# Fitting a nanobody to a helical patch on a bacterial integrase

A helical surface that mixes exposed hydrocarbon with charged side chains poses an awkward problem: a binder has to cover the greasy part without stranding polar groups away from water. The target here, a bacterial tyrosine-type recombinase/integrase or possibly one domain of it, offered such a surface to a nanobody.

Target sequence: MLAWADIRPGDILKATRKTNYARVDAKDLPRLLNQIEVYPGAHVTRLAMKLMALTFVRTGELIGARWEEFDLPAARWDIPAERMKMRTPHIVPLATQTLEVLGMLRELSGNSEWVFPGDRNAKQHMSNNTILKCLERMGYKGEMTGHGFRGLASTILHEQGYAHEHIELQLAHAPRNAVSAAYNHALHLKARAKMMQDWTDFLELAQRGGKILPFEGAAA

Starting nanobody: QVQLVESGGGLVQAGGSLRLSCAASGSISSIYLMGWYRQAPGKQRDFLAVIEDDGSTNYADSVKGRFTISRDNAKNTAYLQMNSLKVEDTAVYYCAALVDGDYLRLYWGQGTQVTVSS

A model of the two together, with the target as the first chain:
């Protein structure tokens, strides 16, 4: 049993989000993002990891993405309710950098129903473990997972002063005080689009400032 | 609280040079990265250059060889030396910084106009 009873509720929320799924923090981002850029696997796999960081959706939501869910001229990704943990539709505003990644993915998989087709069977989507295995090969076993991007984004965006409600909506978390949850996924879209653009700007500057080192994974 | 202030913008003839400065002030423990972006009317903001606190640099391909970023850590100031300017370099130039404190934060300057005339 964890000793949560000795911690005040506010302390629990901050401590839990900071430590549960990632030991990687914002200062590790330049290295992590550059390791992704030089990862020697398939180009689709590198782009999946980039899109995970840029959108911080759940791994299952990402790898199961279908091209029909995207409206690229409108810069939004609409994830249908049946694919969401909360069974409510989710809107992901697409920043400039995210649209660039999707443009590259369209050249690779635009003829598939899947954004991320499976390596051995293109009629299925990418394996649930692919991103985790890549992070392990980069040296992040036990330190970072696909879910870890969500905790990292939440922490950074809160520290940078974005509204808690906007962050929680973008994480597709259940509303704390929901009288009706039916339309919450569409609330504050203009502010969330700005936040997602700022998030991707932050990641871009961090990645461009980090040193580009040769990939050093044993099996690469 | 950190504030970034750009200076050195203005009007210059094609082929000319201009030097931009970005001074950071406020409660600064250290600045990990300083960088430059630009935005032309009706276009997306473009990355230009970034410099780490150890002097390491990266450049966008579009400006490599013409632009040089540098920094003075004692003054918390970054510079962008722009040579061989072209009309298409006309834009508002923005400074950005990742400031290292209790956590890493991104700050932006207000921007400075650069106009290159033919």
């Amino acid at each position: 049993m964890l000793a949560w009873a000795d911690i005040r509720p506010g302390d629990i929320l901050k401590a839990t989000r900071k430590t549960n799924y990632a030991r990687v923090d914002a200062k590790d981002l330049p290295r992590l993002l550059n390791q992704i850029e030089v990862y020697p696997g398939a180009h689709v796999t590198r782009l999946a990891m980039k899109l995970m960081a840029l959108t911080f959706v759940r791994t299952g939501e990402l790898i199961g993405a279908r091209w029909e869910e995207f409206d690229l001229p409108a810069a939004r990704w609409d994830i249908p309710a049946e694919r969401m943990k909360m069974r409510t539709p989710h809107i992901v505003p697409l920043a400039t950098q995210t649209l660039e990644v999707l443009g590259m993915l369209r050249e690779l998989s635009g003829n598939s129903e899947w954004v991320f087709p499976g390596d051995r069977n293109a009629k299925q989507h990418m394996s649930n473990n692919t991103i985790l295995k890549c992070l392990e090969r980069m040296g992040y076993k036990g330190e970072m997972t696909g879910h870890g991007f969500r905790g990292l984004a939440s922490t950074i965006l809160h520290e940078q002063g974005y509204a808690h409600e906007h962050i929680e909506l973008q994480l597709a978390h259940a509303p704390r005080n929901a009288v009706s949850a039916a339309y919450n996924h569409a609330l504050h879209l203009k502010a969330r689009a700005k936040m997602m653009q700022d998030w991707t700007d932050f990641l871009e500057l961090a990645q461009r400032g980090g040193k580009i080192l040769p990939f050093e994974g044993a099996a690469a | 609280q950190v504030q970034l202030v750009e200076s050195g913008g203005g009007l210059v003839q094609a082929g000319g040079s201009l030097r931009l400065s970005c001074a950071a002030s406020g409660s600064i423990s250290s600045i990990y990265l300083m960088g430059w972006y630009r935005q032309a009317p009706g276009k997306q903001r473009d990355f230009l250059a970034v410099i780490e606190d150890d002097g390491s640099t990266n450049y966008a391909d579009s400006v490599k060889g013409r632009f040089t970023i540098s920094r003075d850590n004692a003054k918390n100031t970054a510079y962008l030396q722009m040579n061989s300017l072209k009309v298409e370099d006309t834009a508002v130039y923005y400074c950005a910084a990742l400031v290292d404190g209790d956590y890493l934060r991104l700050y932006w300057g207000q921007g400075t106009q650069v106009t290159v005339s033919s």

Numbering runs sequentially along each chain and follows no antibody scheme. All structures and binding effects were predicted by a model, and experiments might show otherwise.

At the start, the nanobody's three binding loops (CDR1, CDR2 and CDR3) and part of its framework lay against the target helix carrying Phe202, Leu205, Ala206 and Gly209. Each design was compared with the best so far, called the reference, which was initially the starting nanobody. All replacements were in the binder.

## Design 1: Tyr32 to Trp, Leu98 to Tyr

Tyr32 in CDR1 had rested on target Pro30, and Leu98 in CDR3 on target Phe202, Leu205 and Ala206. With both enlarged, the design came out far behind in the prediction and had no reliable placement. Crowding against the helix was a plausible cause, though neither replacement was tested alone.

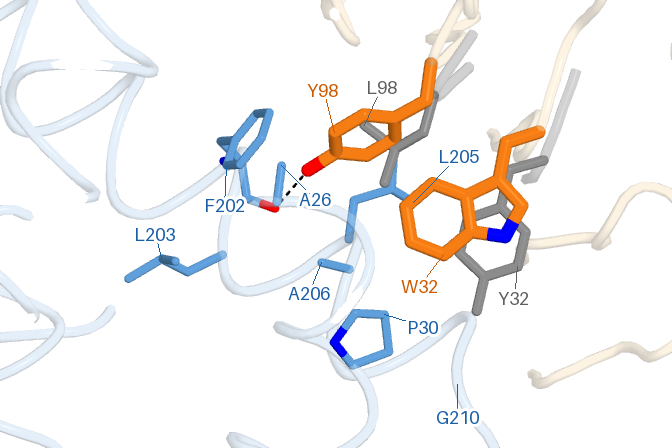
Leu98 to Tyr and Tyr32 to Trp near target Pro30, Phe202 and Leu205, with old side chains gray, new ones orange and target residues blue. These views use one predicted model apiece and draw its polar contacts as dashes; the text goes by what most predictions agree on, which may be fewer bonds.

## Design 2: Asp54 to Glu, Leu98 to Tyr, Tyr103 to Asn, Leu104 to His

Asp54 in CDR2 had formed a salt bridge with target Lys211. In CDR3, Tyr103 had touched target Glu159, and both leucines had met target Phe202. This design underperformed badly in silico. Its binding mode was uncertain, but two polar rings may have been poor substitutes for leucines around a phenylalanine.

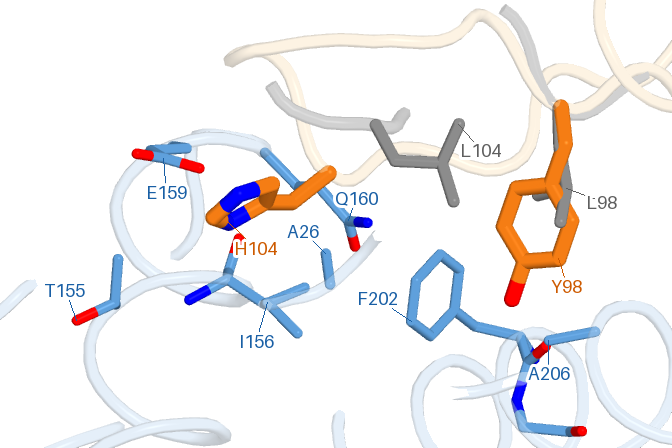
Leu104 to His and Leu98 to Tyr, overlaid on the reference pose near target Ala26 and Phe202.

## Design 3: Asp100 to Ser, Tyr103 to Lys

Asp100 in CDR3 had paired with target Lys27, while Tyr103 lay against target Glu159. The prediction put this design far behind, with no dependable pose. Losing the salt bridge may have cost more than a lysine near the glutamate could repay.

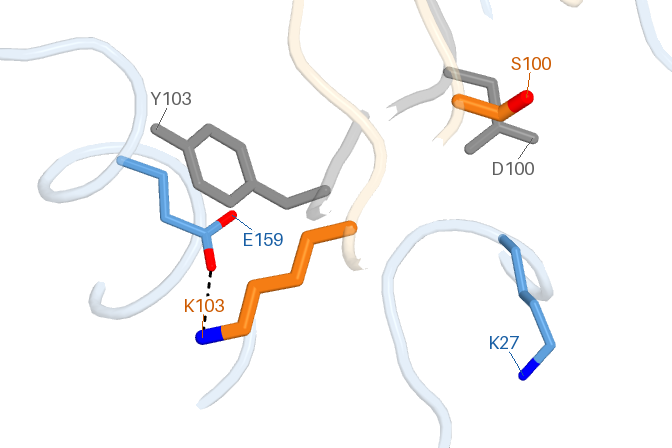
Tyr103 to Lys and Asp100 to Ser beside target Lys27 and Glu159.

## Design 4: Tyr32 to Leu, Ala96 to Trp, Leu98 to Met, Leu106 to Tyr

Tyr32 had touched target Pro30, Ala96 had grazed target Leu205, and the two leucines had shared target Phe202, with Leu106 also reaching target Asp201. The combination underperformed heavily in silico. No trustworthy contacts emerged, although two added aromatics might have been hard to accommodate.

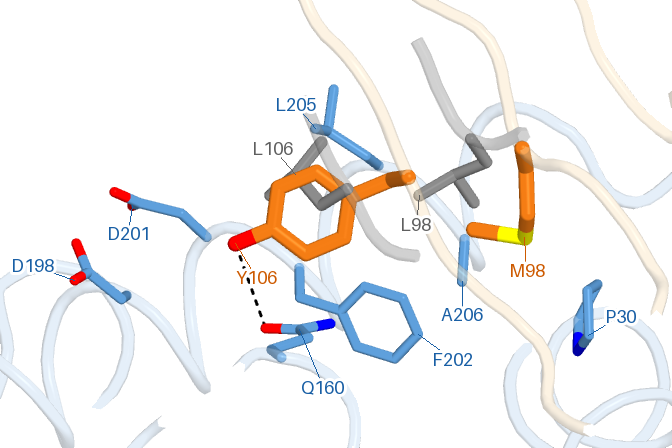
Leu106 to Tyr and Leu98 to Met near target Asp201, Phe202 and Leu205.

## Design 5: Leu33 to Thr, Val50 to Tyr, Ala97 to Met, Tyr103 to Asn

Leu33 in CDR1 and Val50 in CDR2 had covered target Leu205 and Gly209. Ala97 had skimmed that leucine, and Tyr103 had met target Glu159. The design came out far behind in the prediction and could not be placed with confidence. Glycine lets a partner approach closely, so tyrosine at position 50 may have lacked room.

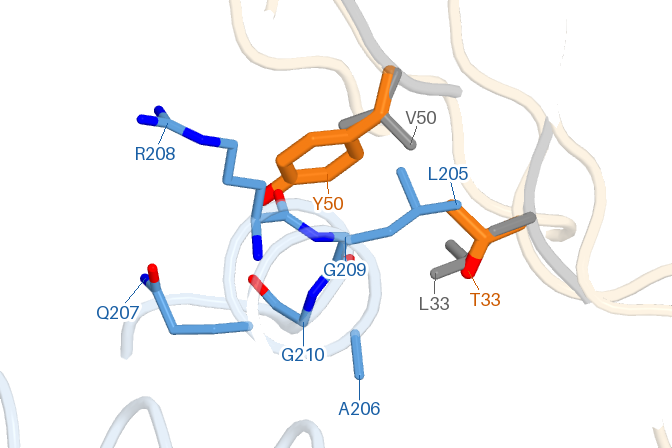
Val50 to Tyr and Leu33 to Thr, superimposed on the reference pose by target Leu205, Arg208 and Gly209.

## Design 6: Glu52 to Asp, Ser56 to Gln, Ala97 to Val, Leu98 to Phe

Glu52 in CDR2 had lain on target Gly209, and Leu98 on the helix's hydrophobic face. Ser56 and Ala97 had only brushed target Lys211 and Leu205, respectively. In silico, the set underperformed by a wide margin, leaving its pose unresolved. A ring at position 98 was again one suspect.

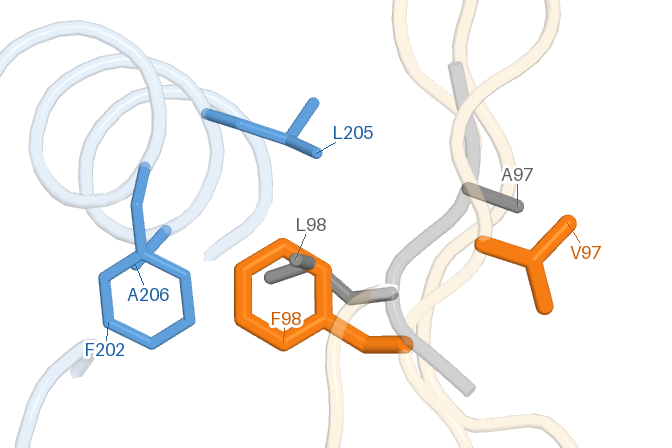
Leu98 to Phe and Ala97 to Val with target Phe202, Leu205 and Ala206.

## Design 7: Leu98 to Ile, Leu104 to Met

Leu98 had covered target Phe202, Leu205 and Ala206, while Leu104 touched target Ala26 and Phe202. This pair outperformed the reference in silico, and both replacements were carried forward.

Ile98 kept the same partners. Met104 kept its own, reached target Lys27 as well, and made a hydrogen bond through its backbone to target Gln160. The longer, flexible methionine probably helped the loop settle while preserving hydrophobic cover, but the gain belonged to the pair.

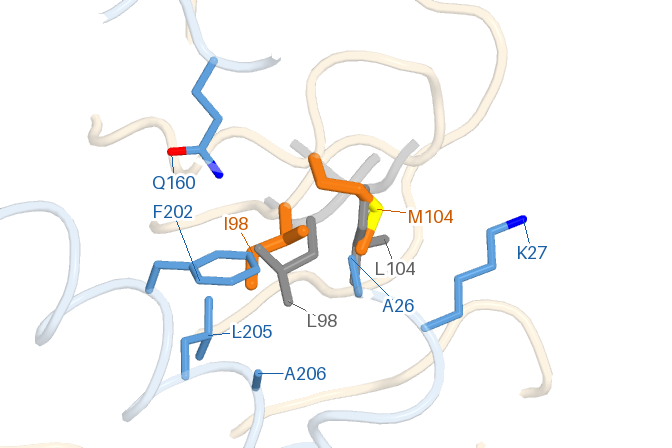
Leu104 to Met and Leu98 to Ile among target Ala26, Lys27, Gln160 and Phe202.

## Design 8: Tyr32 to Glu, Leu33 to Asp, Ser56 to Gly, Asn58 to Asp

Tyr32 and Leu33 had covered target Pro30, Leu205 and Gly209. Ser56 had grazed target Lys211, and Asn58 had hydrogen-bonded to the backbone of target Arg208. The design fell far behind the new reference in the prediction, without a credible pose. Three new carboxylates would probably be costly to bury against hydrocarbon and backbone.

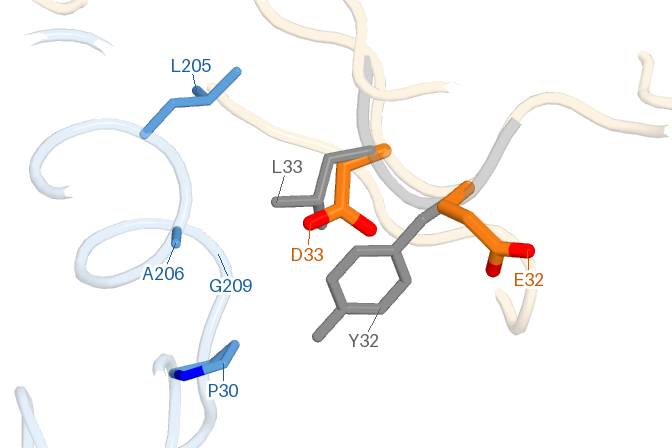
Leu33 to Asp and Tyr32 to Glu, laid over the reference pose near target Pro30 and Leu205.

## Design 9: Tyr32 to Met, Tyr103 to Arg

The two tyrosines had leaned on target Pro30 and Glu159, respectively. The result was about level in the prediction, so the reference stayed.

Arg103 hydrogen-bonded to the backbone of target Glu159, but Met32 scarcely reached target Pro30, and binder Met104 lost its contact with target Phe202. The new bond may have offset the poorer packing. Neither tyrosine appeared indispensable.

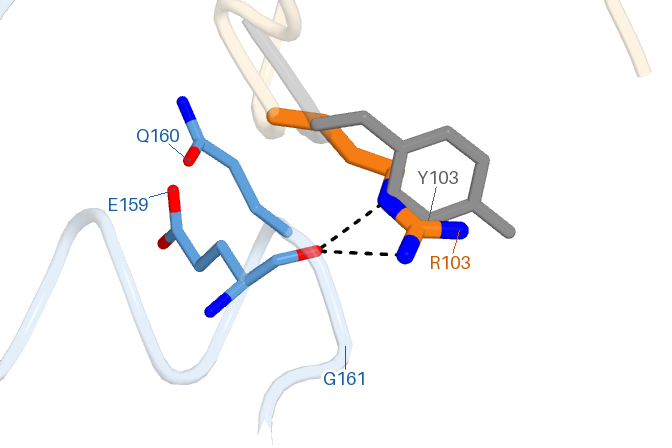
Tyr103 to Arg beside target Glu159, Gln160 and Gly161.

## Design 10: Asp54 to Tyr, Ala96 to Glu, Ile98 to Pro, Asp100 to Ser

Asp54 had paired with target Lys211, and Ile98 had sat on the helix. In this reference, Ala96 and Asp100 only brushed target Leu205 and Lys27, respectively. The design underperformed severely in silico and found no convincing position. Proline may have distorted CDR3, or Glu96 may have put a charge too near hydrocarbon.

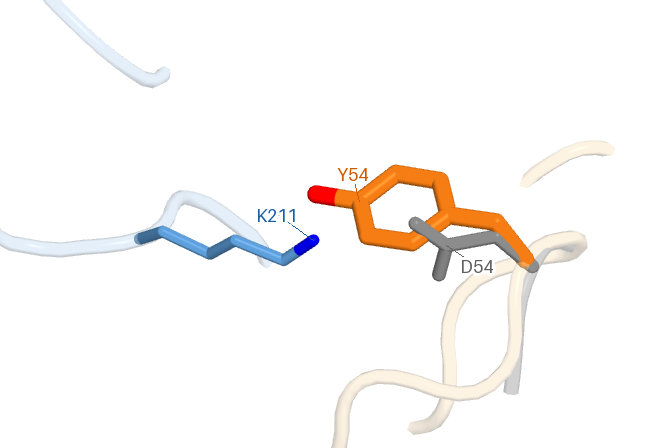
Asp54 to Tyr, overlaid on the reference pose beside target Lys211.

## Design 11: Leu33 to Tyr, Ser56 to Gln, Tyr103 to His, Leu106 to Arg

Leu33 had touched target Leu205 and Gly209, and Leu106 target Asp201 and Phe202. Farther out, Tyr103 had met target Glu159 and Ser56 had skimmed target Lys211. The prediction left this design far behind, its placement doubtful. Extra bulk at position 33 or a charge beside the target's phenylalanine could have contributed.

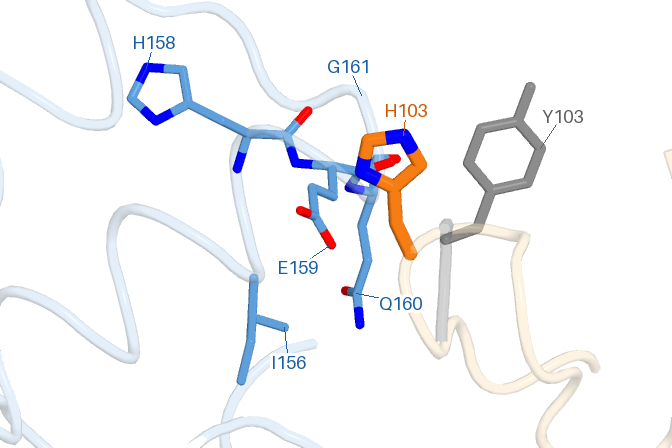
Tyr103 to His, superimposed on the reference pose near target Glu159 and Gln160.

## Design 12: Ser56 to Tyr, Ile98 to Phe, Tyr103 to Pro, Arg105 to Lys

Ile98 had occupied the hydrophobic face, Tyr103 and Arg105 had rested on target Glu159 and Gln160, and Ser56 had just reached target Lys211. This set greatly underperformed in silico, with no secure pose. As in earlier designs, a ring at position 98 may have fitted poorly, though proline could also have bent the loop.

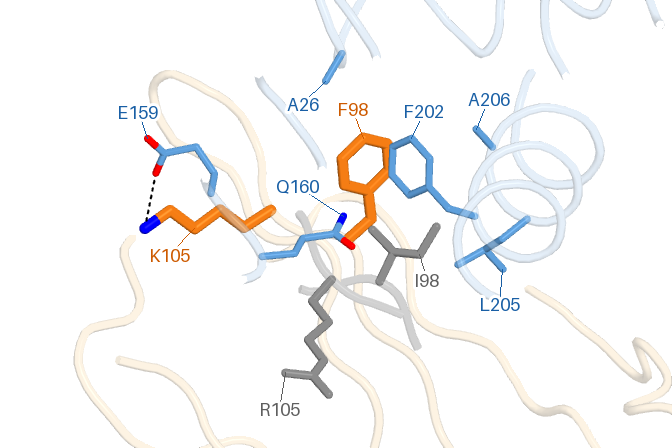
Ile98 to Phe and Arg105 to Lys near target Gln160, Phe202 and Leu205.

## Design 13: Tyr32 to Met, Val50 to His, Asp102 to Thr, Met104 to Thr

Val50 had contacted target Leu205, Arg208 and Gly209, and Met104 target Ala26, Lys27, Gln160 and Phe202. Tyr32 had met target Pro30, while Asp102 grazed target Glu159. The design came out far behind in the prediction. Its contacts were unreliable, but polar residues at positions 50 and 104 plausibly spoiled the hydrophobic packing.

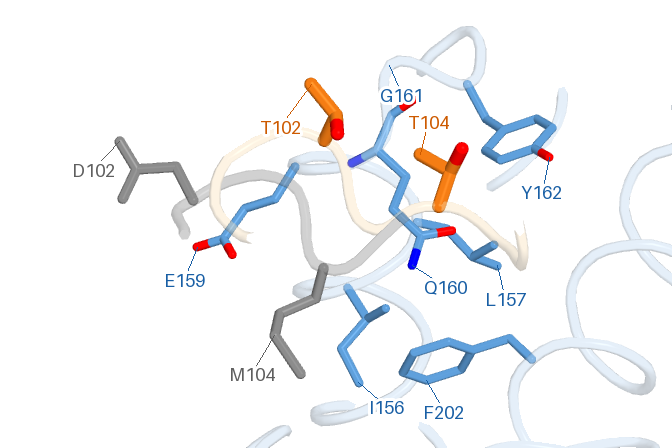
Met104 to Thr and Asp102 to Thr, laid over the reference pose by target Glu159, Gln160 and Phe202.

## Design 14: Val50 to Asn, Glu52 to Gly

Both CDR2 residues had lain against target Gly209, with Val50 extending to target Leu205 and Arg208. The pair underperformed sharply in silico and gave no firm pose. Making one side chain polar and removing the other probably uncovered the end of the helix.

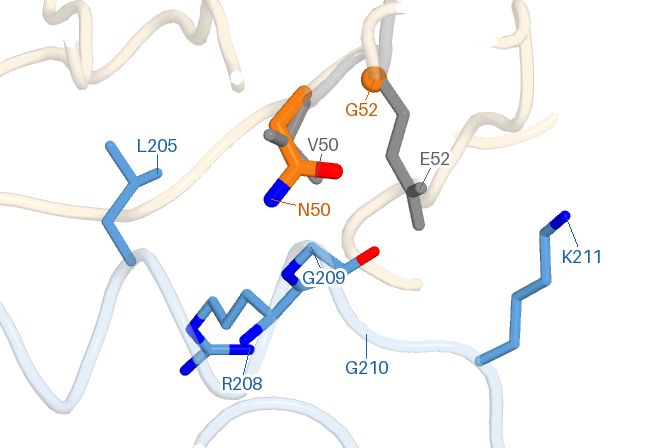
Val50 to Asn and Glu52 to Gly, overlaid on the reference pose near target Arg208 and Gly209.

## Design 15: Leu33 to Ile, Val50 to Tyr, Ser56 to Arg, Tyr103 to Asp

Leu33 and Val50 had shared target Leu205 and Gly209, Ser56 had brushed target Lys211, and Tyr103 had touched target Glu159. In the prediction this design finished far behind, with an uncertain binding mode. Besides the bulk of Tyr50, both new charges may have faced like charges on the target.

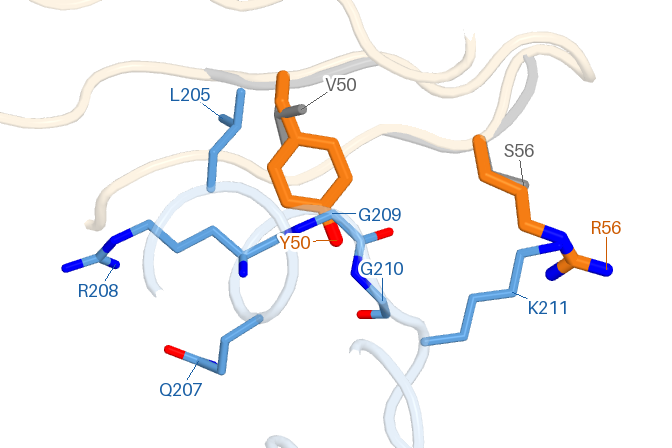
Val50 to Tyr and Ser56 to Arg, superimposed on the reference pose by target Arg208, Gly209 and Lys211.

## Design 16: Tyr103 to Trp, Met104 to Leu

Tyr103 had rested on target Glu159, while Met104 spanned target Ala26, Lys27 and Phe202 and bonded through its backbone to target Gln160. The design underperformed markedly in silico and lacked a reliable pose. Leucine had been tolerated at the start, which cast suspicion on tryptophan or the combination, but the contacts did not explain so large a drop.

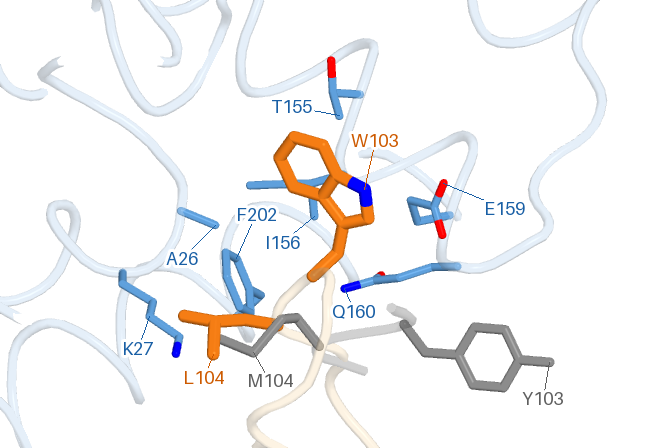
Met104 to Leu and Tyr103 to Trp among target Ala26, Glu159 and Phe202.

## Design 17: Leu33 to Ile, Glu52 to Asp, Ser56 to Gly, Ile98 to Lys

Leu33, Glu52 and Ile98 had lined the target helix from Phe202 to Gly209, with Ser56 just touching target Lys211. The prediction placed this design far behind and settled on no clear pose. Burying the charge of Lys98 against the hydrophobic face was a likely penalty.

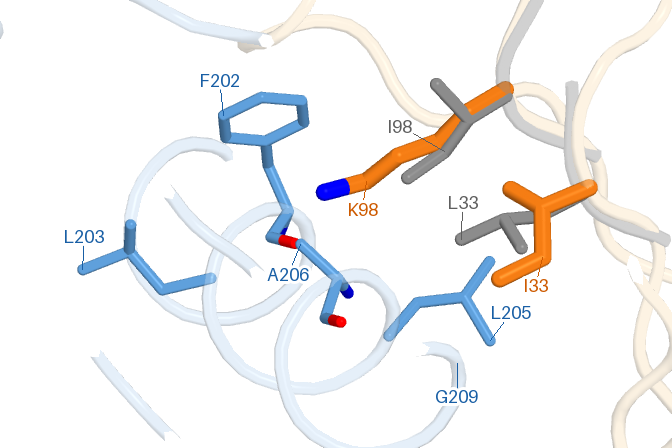
Ile98 to Lys and Leu33 to Ile, laid over the reference pose near target Phe202, Leu205 and Ala206.

## Design 18: Leu33 to Asn, Glu52 to Leu, Asp54 to Leu, Asp102 to Ala

Leu33 had covered target Leu205 and shared target Gly209 with Glu52. Asp54 had paired with target Lys211, and Asp102 had grazed target Glu159. This design came out far ahead in the prediction and became the reference.

Asn33 still touched target Leu205 and now hydrogen-bonded to its backbone, while Leu52 lay on target Gly209. Leu54 and Ala102 had no lasting target contacts, and framework Tyr37 gained a hydrogen bond to target Glu204. Carbonyls near a helix end often have spare bonding capacity, which may explain why an amide suited position 33, and leucine is probably cheaper than glutamate to bury against glycine. No replacement was isolated, but in this combination the salt bridge to target Lys211 was dispensable.

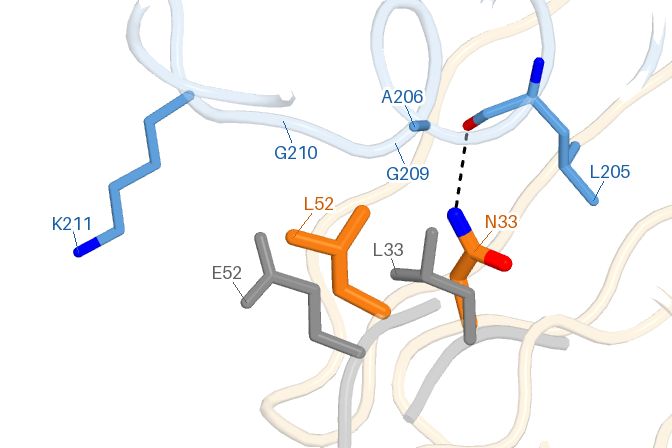
Leu33 to Asn and Glu52 to Leu beside target Leu205 and Gly209.

## The final design

Design 18 was the best overall and far outperformed the start in silico, although its modelled interface was only moderately confident. It carried Ile98 and Met104 from design 7, together with Asn33, Leu52, Leu54 and Ala102.

Final sequence: QVQLVESGGGLVQAGGSLRLSCAASGSISSIYNMGWYRQAPGKQRDFLAVILDLGSTNYADSVKGRFTISRDNAKNTAYLQMNSLKVEDTAVYYCAAIVDGAYMRLYWGQGTQVTVSS

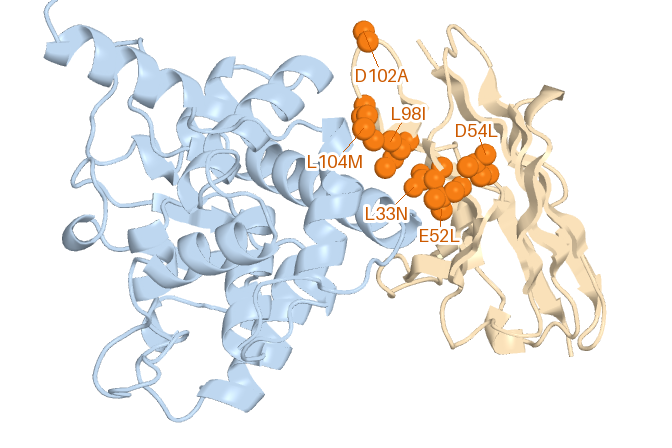
The final complex, with the target pale blue, the binder pale orange and the side chains changed from the start as orange spheres.

## What this target wants from a binder

The predictions favored medium-sized, nonaromatic hydrophobic side chains over the target's Phe202, Leu205, Ala206 and Gly209, supplied by binder Val50, Leu52, Ile98, Met104 and Leu106. Around these they favored neutral hydrogen bonds: binder Asn33 and Asn58 to the helix backbone, Tyr37 to target Glu204, and the Met104 backbone to target Gln160. Binder Asp100 added a salt bridge to target Lys27, while positions 32, 54 and 103 allowed some variation.

The predictions argued against rings, proline or charge at binder position 98, bulky or polar residues at 50, polar residues at 104, and new acids facing the hydrophobic patch. Because every design combined replacements, these were patterns across designs and not verdicts on single residues.